# Antibody substitutions against a Bacillales pullulanase

The target is pullulanase from Bacillales, possibly a single domain of it: MLAISSYTVEQIRDPFGIIAGNRYEFMINLEIPEEDELYSENGVSVRAVVKEADGEVSIVTYDVMETTTQRILEFDLEDDEEEELAAFCKEHLPEG

The starting antibody Fv, numbered sequentially along each chain: VH: EVQLVESGGGLVQPGGSLRLSCAASGFDIEFYFIHWVRQAPGKGLEWVASIMADYDYTSYADSVKGRFTISADTSKNTAYLQMNSLRAEDTAVYYCARFFFDGLGYWGQGTLVTVSS VL: DIQMTQSPSSLSASVGDRVTITCRASQSVSSYLAWYQQKPGKAPKLLIYSKDNEESGVPSRFSGSRSGTDFTLTISSLQPEDFATYYCQQFDGNLITFGQGTKVEIK

In silico complex, binder last:
């Protein structure tokens, strides 16, 4: 279960009409307990690119990273965490 | 925060070559269009080329087609503009830019290319 | 091929004046048109003029409108910091086209 503290989102604009559906980049800040192996005093974030088509949202790619340094952490989300991430992104799409 | 930094400009003779770099931070260039726009001294803005690496998509202005090649190295988060067969009319400040909402909202500082004998 | 004609090429106005810059396309065109402000020695700055675009930092005195193939940028009350060159820009298939620019000078 992902403990999300804050996020930002931007739609990836497609001026040439080559992207299928809509794409968004989320930067999602996580709350990680100090006892967790993922913990970092620099904070932990997930940068996710998602696609939306016909109301369905899926993850195109994501990186787990330190918030302040943007250093990529070699950490994979579990399948249920990826589903949770996609659900969060679907719920928070901008209306634009 | 989103930043774009151009480099590689300089003085070159007609017929010569240069490669410009656009180093990006704050986003993954694989999933965004990156654009090169140039401005000759005292003149207006002219679009040069665009790339979206995820789709292997490139597009070029007619004035540079066949001479310039836009590319990206996603592992370095950097786009490139290879400029060959340079002409005096290619003299300009070259900007790289990325979309924000309905237009090019993020620009680098520009890098000057001077093509002169 | 779409031609963009921006007018006027330059203008001179006083602080407080209403200023209008027009960009005309030769035919009906894409869903994207943008306006830029550029001050000497600086990169262009996107003027975002959507109905709810206050977060961009663009003052409310800037507004855009469209009538057919005519696109208009209006500055409702010109300020000293609005001295700049303004460009329109649109997409034509896989091409990006800028207007030739309008230089706004403050009297």
């Amino acid at each position: 279960m992902l403990a999300i503290s804050s996020y930002t989102v931007e739609q990836i604009r497609d001026p040439f009409g080559i992207i299928a559906g809509n794409r968004y980049e989320f930067m999602i800040n996580l709350e990680i307990p100090e006892e967790d192996e993922l913990y970092s005093e620099n904070g932990v974030s997930v940068r996710a690119v998602v696609k939306e088509a016909d109301g369905e949202v899926s993850i195109v790619t994501y990186d787990v990273m330190e918030t302040t340094t943007q250093r990529i952490l070699e950490f994979d989300l579990e399948d249920d965490e990826e589903e949770e991430l996609a659900a969060f992104c679907k719920e928070h799409l901008p209306e634009g | 925060e989103v930043q774009l930094v151009e480099s590689g400009g300089g003085l070159v003779q007609p017929g010569g070559s240069l490669r410009l770099s656009c180093a990006a931070s704050g986003f993954d260039i694989e999933f965004y269009f990156i654009h090169w726009v140039r401005q000759a001294p005292g003149k207006g803005l002219e679009w040069v080329a665009s790339i979206m690496a995820d789709y292997d998509y490139t597009s070029y202005a007619d004035s540079v087609k066949g001479r310039f090649t836009i590319s990206a190295d996603t592992s370095k988060n950097t786009a490139y503009l290879q400029m060959n067969s340079l002409r005096a009319e290619d003299t300009a400040v070259y900007y790289c830019a990325r979309f924000f909402f309905d237009g090019l909202g993020y620009w680098g500082q520009g890098t000057l290319v001077t093509v002169s004998s | 091929d779409i031609q963009m004609t921006q007018s006027p090429s330059s203008l001179s106005a006083s602080v407080g004046d209403r200023v209008t810059i027009t960009c005309r396309a030769s035919q009906s065109v894409s869903s994207y048109l943008a306006w830029y402000q550029q001050k000497p020695g600086k990169a262009p700055k996107l003027l975002i003029y959507s109905k709810d675009n206050e977060e961009s930092g663009v003052p409310s005195r800037f507004s855009g409108s469209r009538s057919g193939t005519d696109f208009t940028l209006t500055i409702s009350s010109l300020q000293p910091e609005d001295f700049a060159t303004y460009y329109c820009q649109q997409f034509d298939g896989n091409l990006i086209t800028f207007g030739q620019g309008t230089k706004v000078e403050i009297k």

All structures and binding effects here, however plausible, are computed rather than measured.

## Step 1: heavy F33Y

The heavy F33Y variant's predicted grip is about as tight as before. Tyrosine keeps phenylalanine's packing against target Asp14, Pro15, Phe16 and Ile18 and adds a hydrogen bond to Asp14, which may only repay the cost of taking those groups out of water. The starting sequence remains the working design.

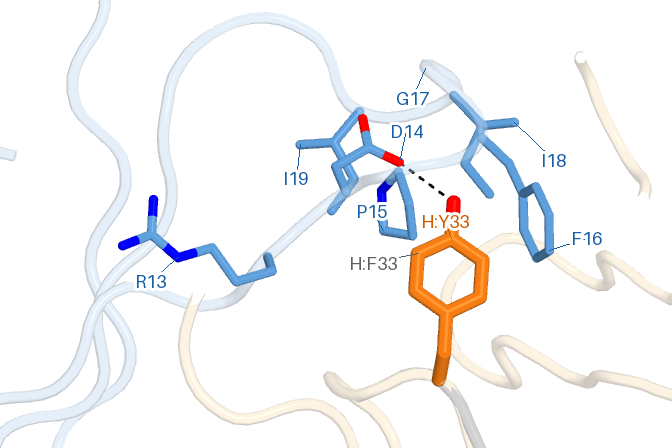
Heavy F33Y beside target Asp14, Pro15, Phe16 and Ile18, with the old side chain gray, the new orange and the target blue. Only one of the repeated predictions is pictured each time, with dashes for its possible hydrogen bonds; the description keeps to bonds found in a majority of the models.

## Step 2: heavy F31L and S50Y

With heavy F31L and S50Y, the modelled interaction is roughly preserved. Heavy Leu31 still meets target Val49 but trades Val60 and Thr61 for a backbone hydrogen bond to Arg23. Heavy Tyr50 rests on target Phe16, as serine did. Gains and losses may cancel, and neither substitution is kept.

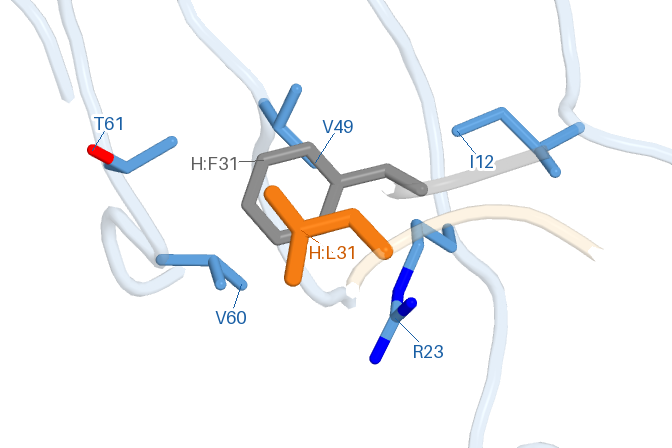
Heavy F31L near target Arg23, Val49, Val60 and Thr61.

## Step 3: heavy F31Y

Predicted binding after heavy F31Y is stronger. Both rings cover target Val49, Val60 and Thr61, so the contacts do not explain the gain, though a hydroxyl might suit this partly polar strand surface. Heavy Tyr31 joins the working design.

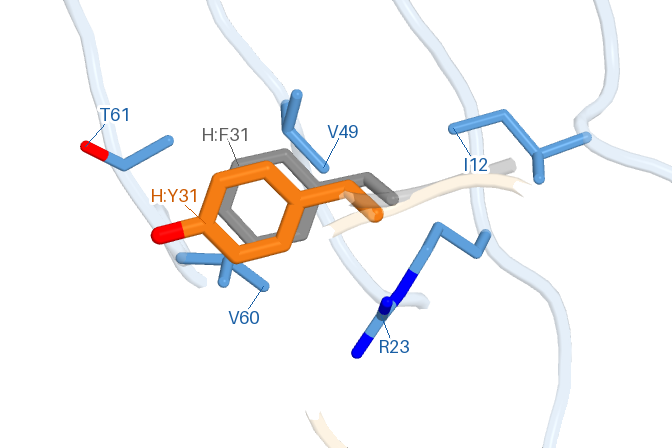
Heavy F31Y against target Val49, Val60 and Thr61.

## Step 4: heavy D28L and F101N

Heavy D28L with F101N tightens the computed grip. Heavy Asp28 had no steady partner and originally sat near the like-charged target Asp63. Leucine packs against target Arg47, while its backbone hydrogen-bonds to Glu25. Heavy 101 only grazes the target before and after. Replacing an idle charge with packing plausibly helps, but the substitutions are not tested apart. Both carry forward.

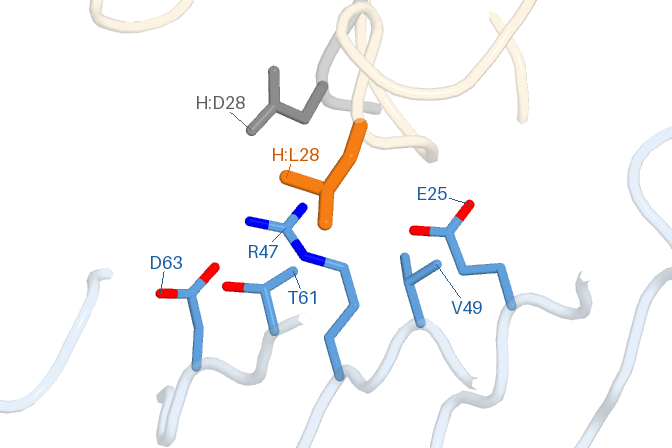
Heavy D28L near target Glu25, Arg47 and Asp63.

## Step 5: heavy Y32F

In the heavy F32 variant made by Y32F, the interaction is expected to hold about steady. The ring still packs on target Ile12 and Glu25 but loses its hydrogen bond to Glu25, suggesting that the hydroxyl adds little. Heavy Tyr32 stays.

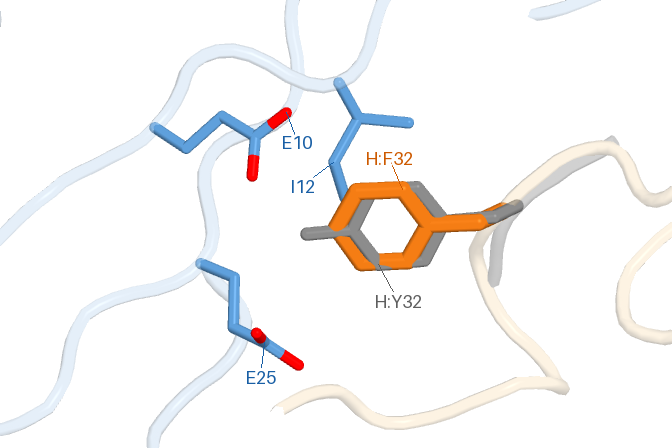
Heavy Y32F beside target Ile12 and Glu25.

## Step 6: heavy F27K, L28D and Y31T

Predicted binding after heavy F27K, L28D and Y31T is far weaker. Heavy Lys27 and Asp28 form salt bridges with target Asp63 and Arg47 respectively, but Asp28 also lies near Asp63. Heavy Thr31 only brushes the patch tyrosine covered, and heavy Arg98 loses its bridge to target Glu10. The new charge pairs apparently cannot compensate, and the set is dropped.

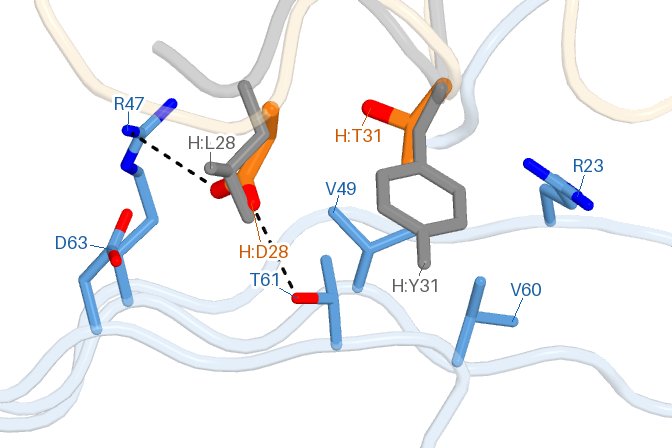
Heavy L28D and Y31T near target Arg47, Val49 and Asp63, with the old binder overlaid on the new pose.

## Step 7: heavy Y55R and R98I

The predicted grip with heavy Y55R and R98I is much looser, and the complex cannot be modelled reliably. Heavy Tyr55 had packed on target Ile18 and Ile19 and hydrogen-bonded to Ala20's backbone; heavy Arg98 had paired with target Glu10. Either loss could matter, and both substitutions are discarded.

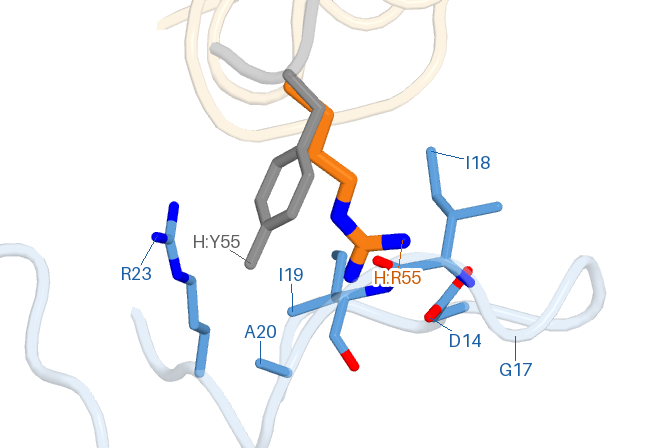
Heavy Y55R near target Ile18, Ile19 and Ala20, with the variant overlaid on the earlier pose.

## Step 8: heavy E30R and Y55F, light F91E

With heavy E30R, heavy Y55F and light F91E, the modelled interaction is strengthened. Light Glu91 keeps contact with target Pro15, gives up Phe16 and forms a salt bridge with Arg13. Heavy Phe55 loses the bond to target Ala20 but packs on Arg23 as well as Ile18 and Ile19. Heavy 30 has no steady partner either way. The bridge is a plausible contributor, though not isolated, and all three enter the working design.

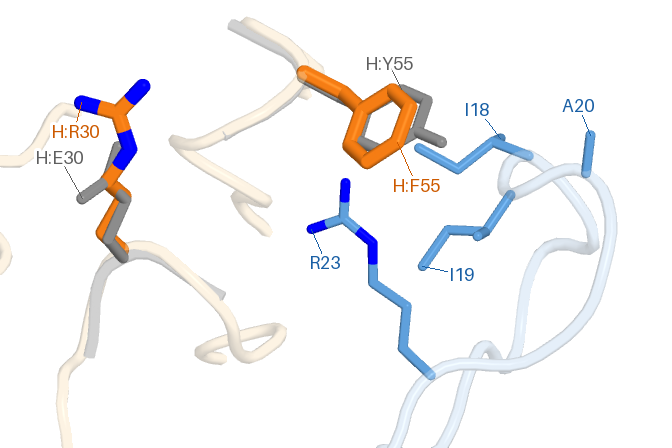
Heavy Y55F and E30R, shown with target Ile18, Ile19 and Arg23.

## Step 9: heavy F99I and F100M, light G93S

Computed binding after heavy F99I, heavy F100M and light G93S is far weaker. Heavy Ile99 keeps target Arg13 but loses Pro15, and heavy Met100 only skims target Glu10, where phenylalanine packed. Light 93 loses its faint contact with the target. Thinner packing by the third heavy loop may be responsible. None is retained.

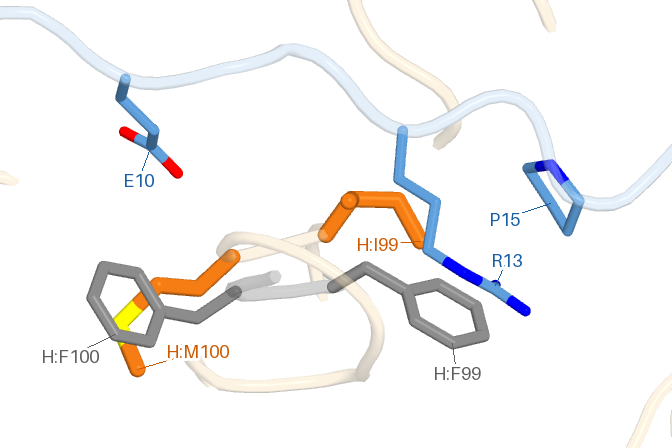
Heavy F99I and F100M near target Glu10, Arg13 and Pro15.

## Step 10: heavy Y31R and Y57H

Heavy Y31R with Y57H loosens the predicted grip. Heavy Arg31 bridges to target Glu25 and Asp63 but leaves Val60 and Thr61. Heavy His57 holds target Ile18 but loses Phe16, and heavy Asp54 no longer pairs with target Arg23. New salt bridges again seem a poor exchange for ring packing, so the pair is dropped.

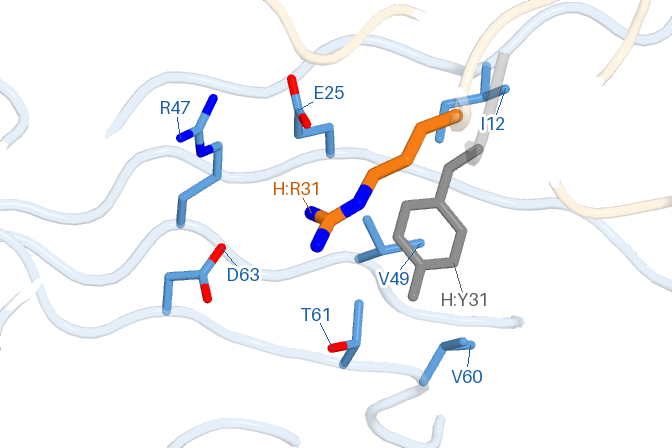
Heavy Y31R among target Glu25, Val49 and Asp63.

## Step 11: heavy F100L

In the heavy F100L variant, the computed interaction is largely preserved. Leucine makes only glancing contact with target Glu10, while light Tyr32 gains packing on target Arg13. A ring seems dispensable here, but the working design keeps heavy Phe100.

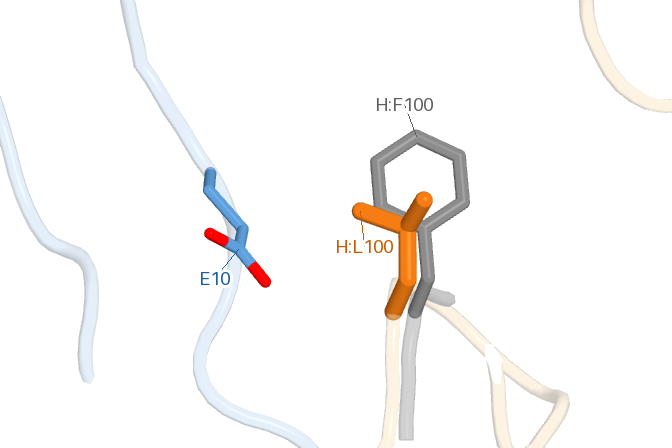
Heavy F100L beside target Glu10.

## Step 12: heavy F99P, light E91F

Predicted binding after heavy F99P and light E91F is weaker. Heavy Pro99 loses target Pro15 and scarcely reaches Arg13. Light Phe91 regains target Phe16 but cannot form the bridge to Arg13. Both loosen the hold on that arginine, a possible cause, and neither is kept.

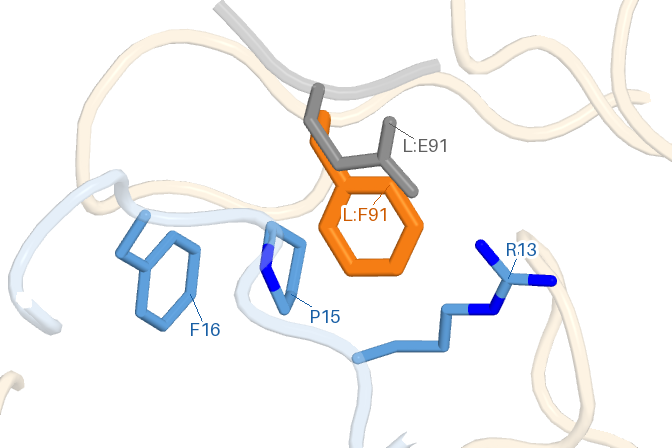
Light E91F near target Arg13, Pro15 and Phe16.

## Step 13: heavy F55Y, Y57K and R98Q

The expected grip with heavy F55Y, Y57K and R98Q is far looser, with no trustworthy binding arrangement. Heavy Tyr55 was tolerated earlier, which points toward losing heavy Tyr57's packing on target Phe16 and Ile18, or heavy Arg98's bridge to target Glu10. Step 7 also removes that arginine, though likewise not alone. The set is discarded.

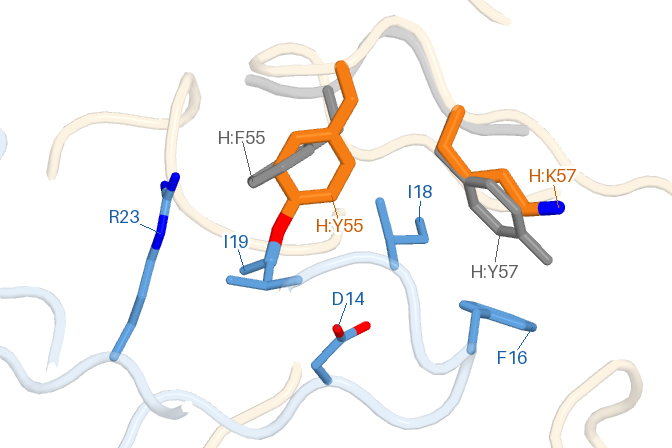
Heavy F55Y and Y57K, shown with target Phe16, Ile18 and Ile19.

## Step 14: heavy Y31F and F33Y, light E91F

With heavy Y31F, heavy F33Y and light E91F, the modelled interaction is weakened. Heavy Phe31 keeps the same partners, heavy Tyr33 hydrogen-bonds to target Asp14 but loses Pro15, and light Phe91 forfeits the bridge to target Arg13. Since F33Y alone was neutral, undoing the earlier substitutions is the likelier cause. The working design stands.

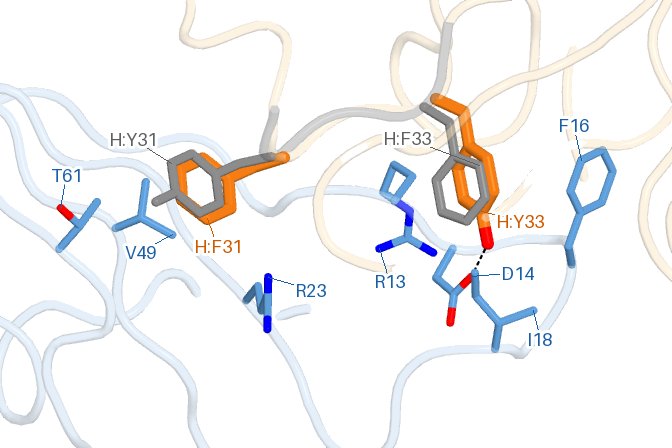
Heavy F33Y and Y31F near target Asp14, Phe16, Val49 and Thr61.

## Step 15: heavy F33I

Predicted binding after heavy F33I is far weaker. Isoleucine still touches target Pro15, Phe16 and Ile18 but loses Asp14, and light Glu91's bridge to target Arg13 disappears. A flat ring may seat this target loop in a way a branched side chain cannot. Heavy Phe33 stays.

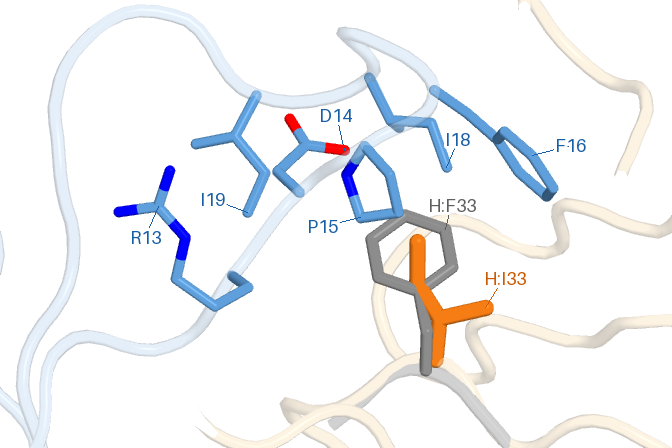
Heavy F33I against target Asp14, Pro15, Phe16 and Ile18.

## Step 16: heavy F99L, light K51P

Heavy F99L with light K51P gives a looser computed grip. Heavy Leu99 retains target Arg13 and Pro15, and light 51 has no steady partner before or after. However, light Glu91's bridge to target Arg13 breaks, suggesting an indirect effect from either substitution. Both are dropped.

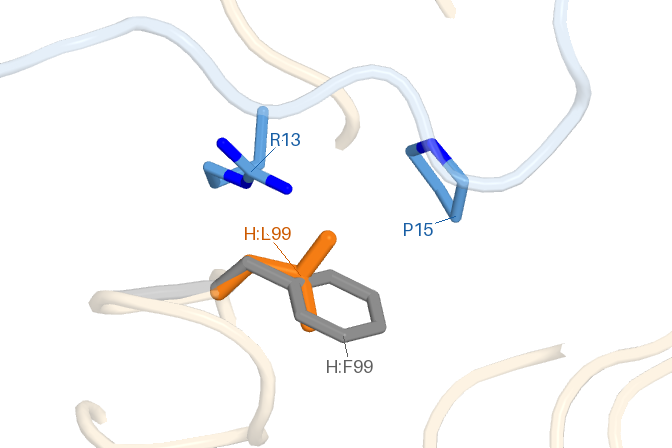
Heavy F99L beside target Arg13 and Pro15.

## Step 17: heavy L28T, Y32F and F33L

With heavy L28T, Y32F and F33L, the predicted interaction is weakened. Heavy Thr28 trades packing on target Arg47 for hydrogen bonding to Glu25, while heavy Phe32 loses its own bond to that glutamate. Heavy Leu33 loses target Asp14 and Ile18, and light Glu91's bridge is again absent. This echoes step 15 without isolating heavy 33. None carries forward.

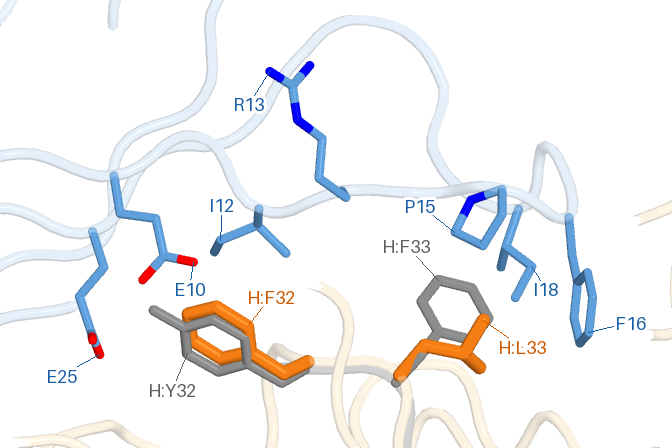
Heavy F33L and Y32F near target Ile12, Pro15, Phe16 and Glu25.

## Step 18: heavy Y57F, light N94G

Modelled binding after heavy Y57F and light N94G is about the same. Heavy Phe57 covers target Phe16 and Ile18 as tyrosine did, so the hydroxyl seems unnecessary. Light 94 only grazes target Phe16 in either form. The working design is unchanged.

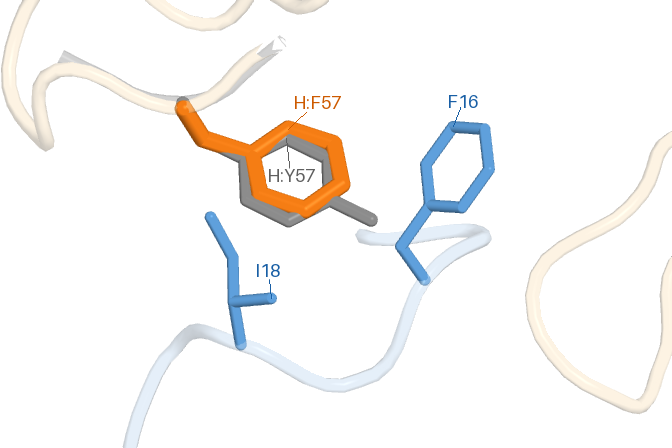
Heavy Y57F against target Phe16 and Ile18.

## What this target wants from a binder

The best design comes from step 8 and is predicted to bind far more strongly than the start, with a confidently modelled interface. It carries heavy D28L, E30R, F31Y, Y55F and F101N, plus light F91E.

Final sequence: VH: EVQLVESGGGLVQPGGSLRLSCAASGFLIRYYFIHWVRQAPGKGLEWVASIMADFDYTSYADSVKGRFTISADTSKNTAYLQMNSLRAEDTAVYYCARFFNDGLGYWGQGTLVTVSS VL: DIQMTQSPSSLSASVGDRVTITCRASQSVSSYLAWYQQKPGKAPKLLIYSKDNEESGVPSRFSGSRSGTDFTLTISSLQPEDFATYYCQQEDGNLITFGQGTKVEIK

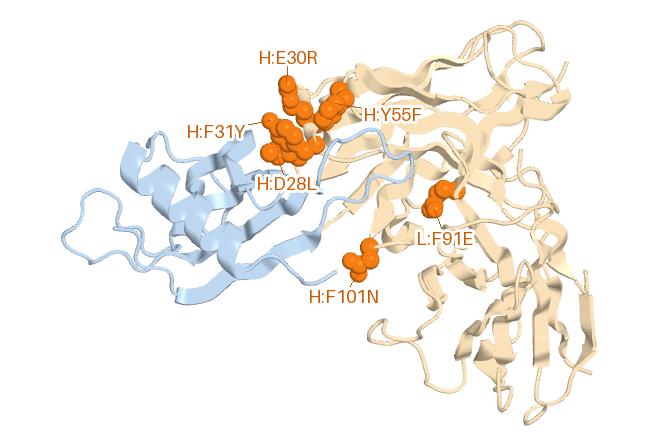
The whole final complex, with the target pale blue, the binder pale orange and side chains that differ from the start as orange spheres.

The predictions favor aromatic rings around the target loop from Ile12 to Ile19, at heavy 32, 33, 55, 57 and 99. The clearest case is heavy 33, where tyrosine is tolerated and isoleucine is very costly. On the neighbouring target strands, they favor heavy Tyr31 over Val49, Val60 and Thr61, with heavy Leu28 against Arg47.

They also favor keeping the salt bridges around this packing: heavy Arg98 with target Glu10, heavy Asp54 with target Arg23, and light Glu91 and heavy Asp102 with target Arg13. None of these is tested alone. The hydroxyls at heavy 32 and 57 and the ring at heavy 100 appear optional.

Judging mostly from combined substitutions, the changes to avoid are replacing the rings at heavy 33 or 99, removing heavy Arg98 or light Glu91, and trading ring packing for extra charges.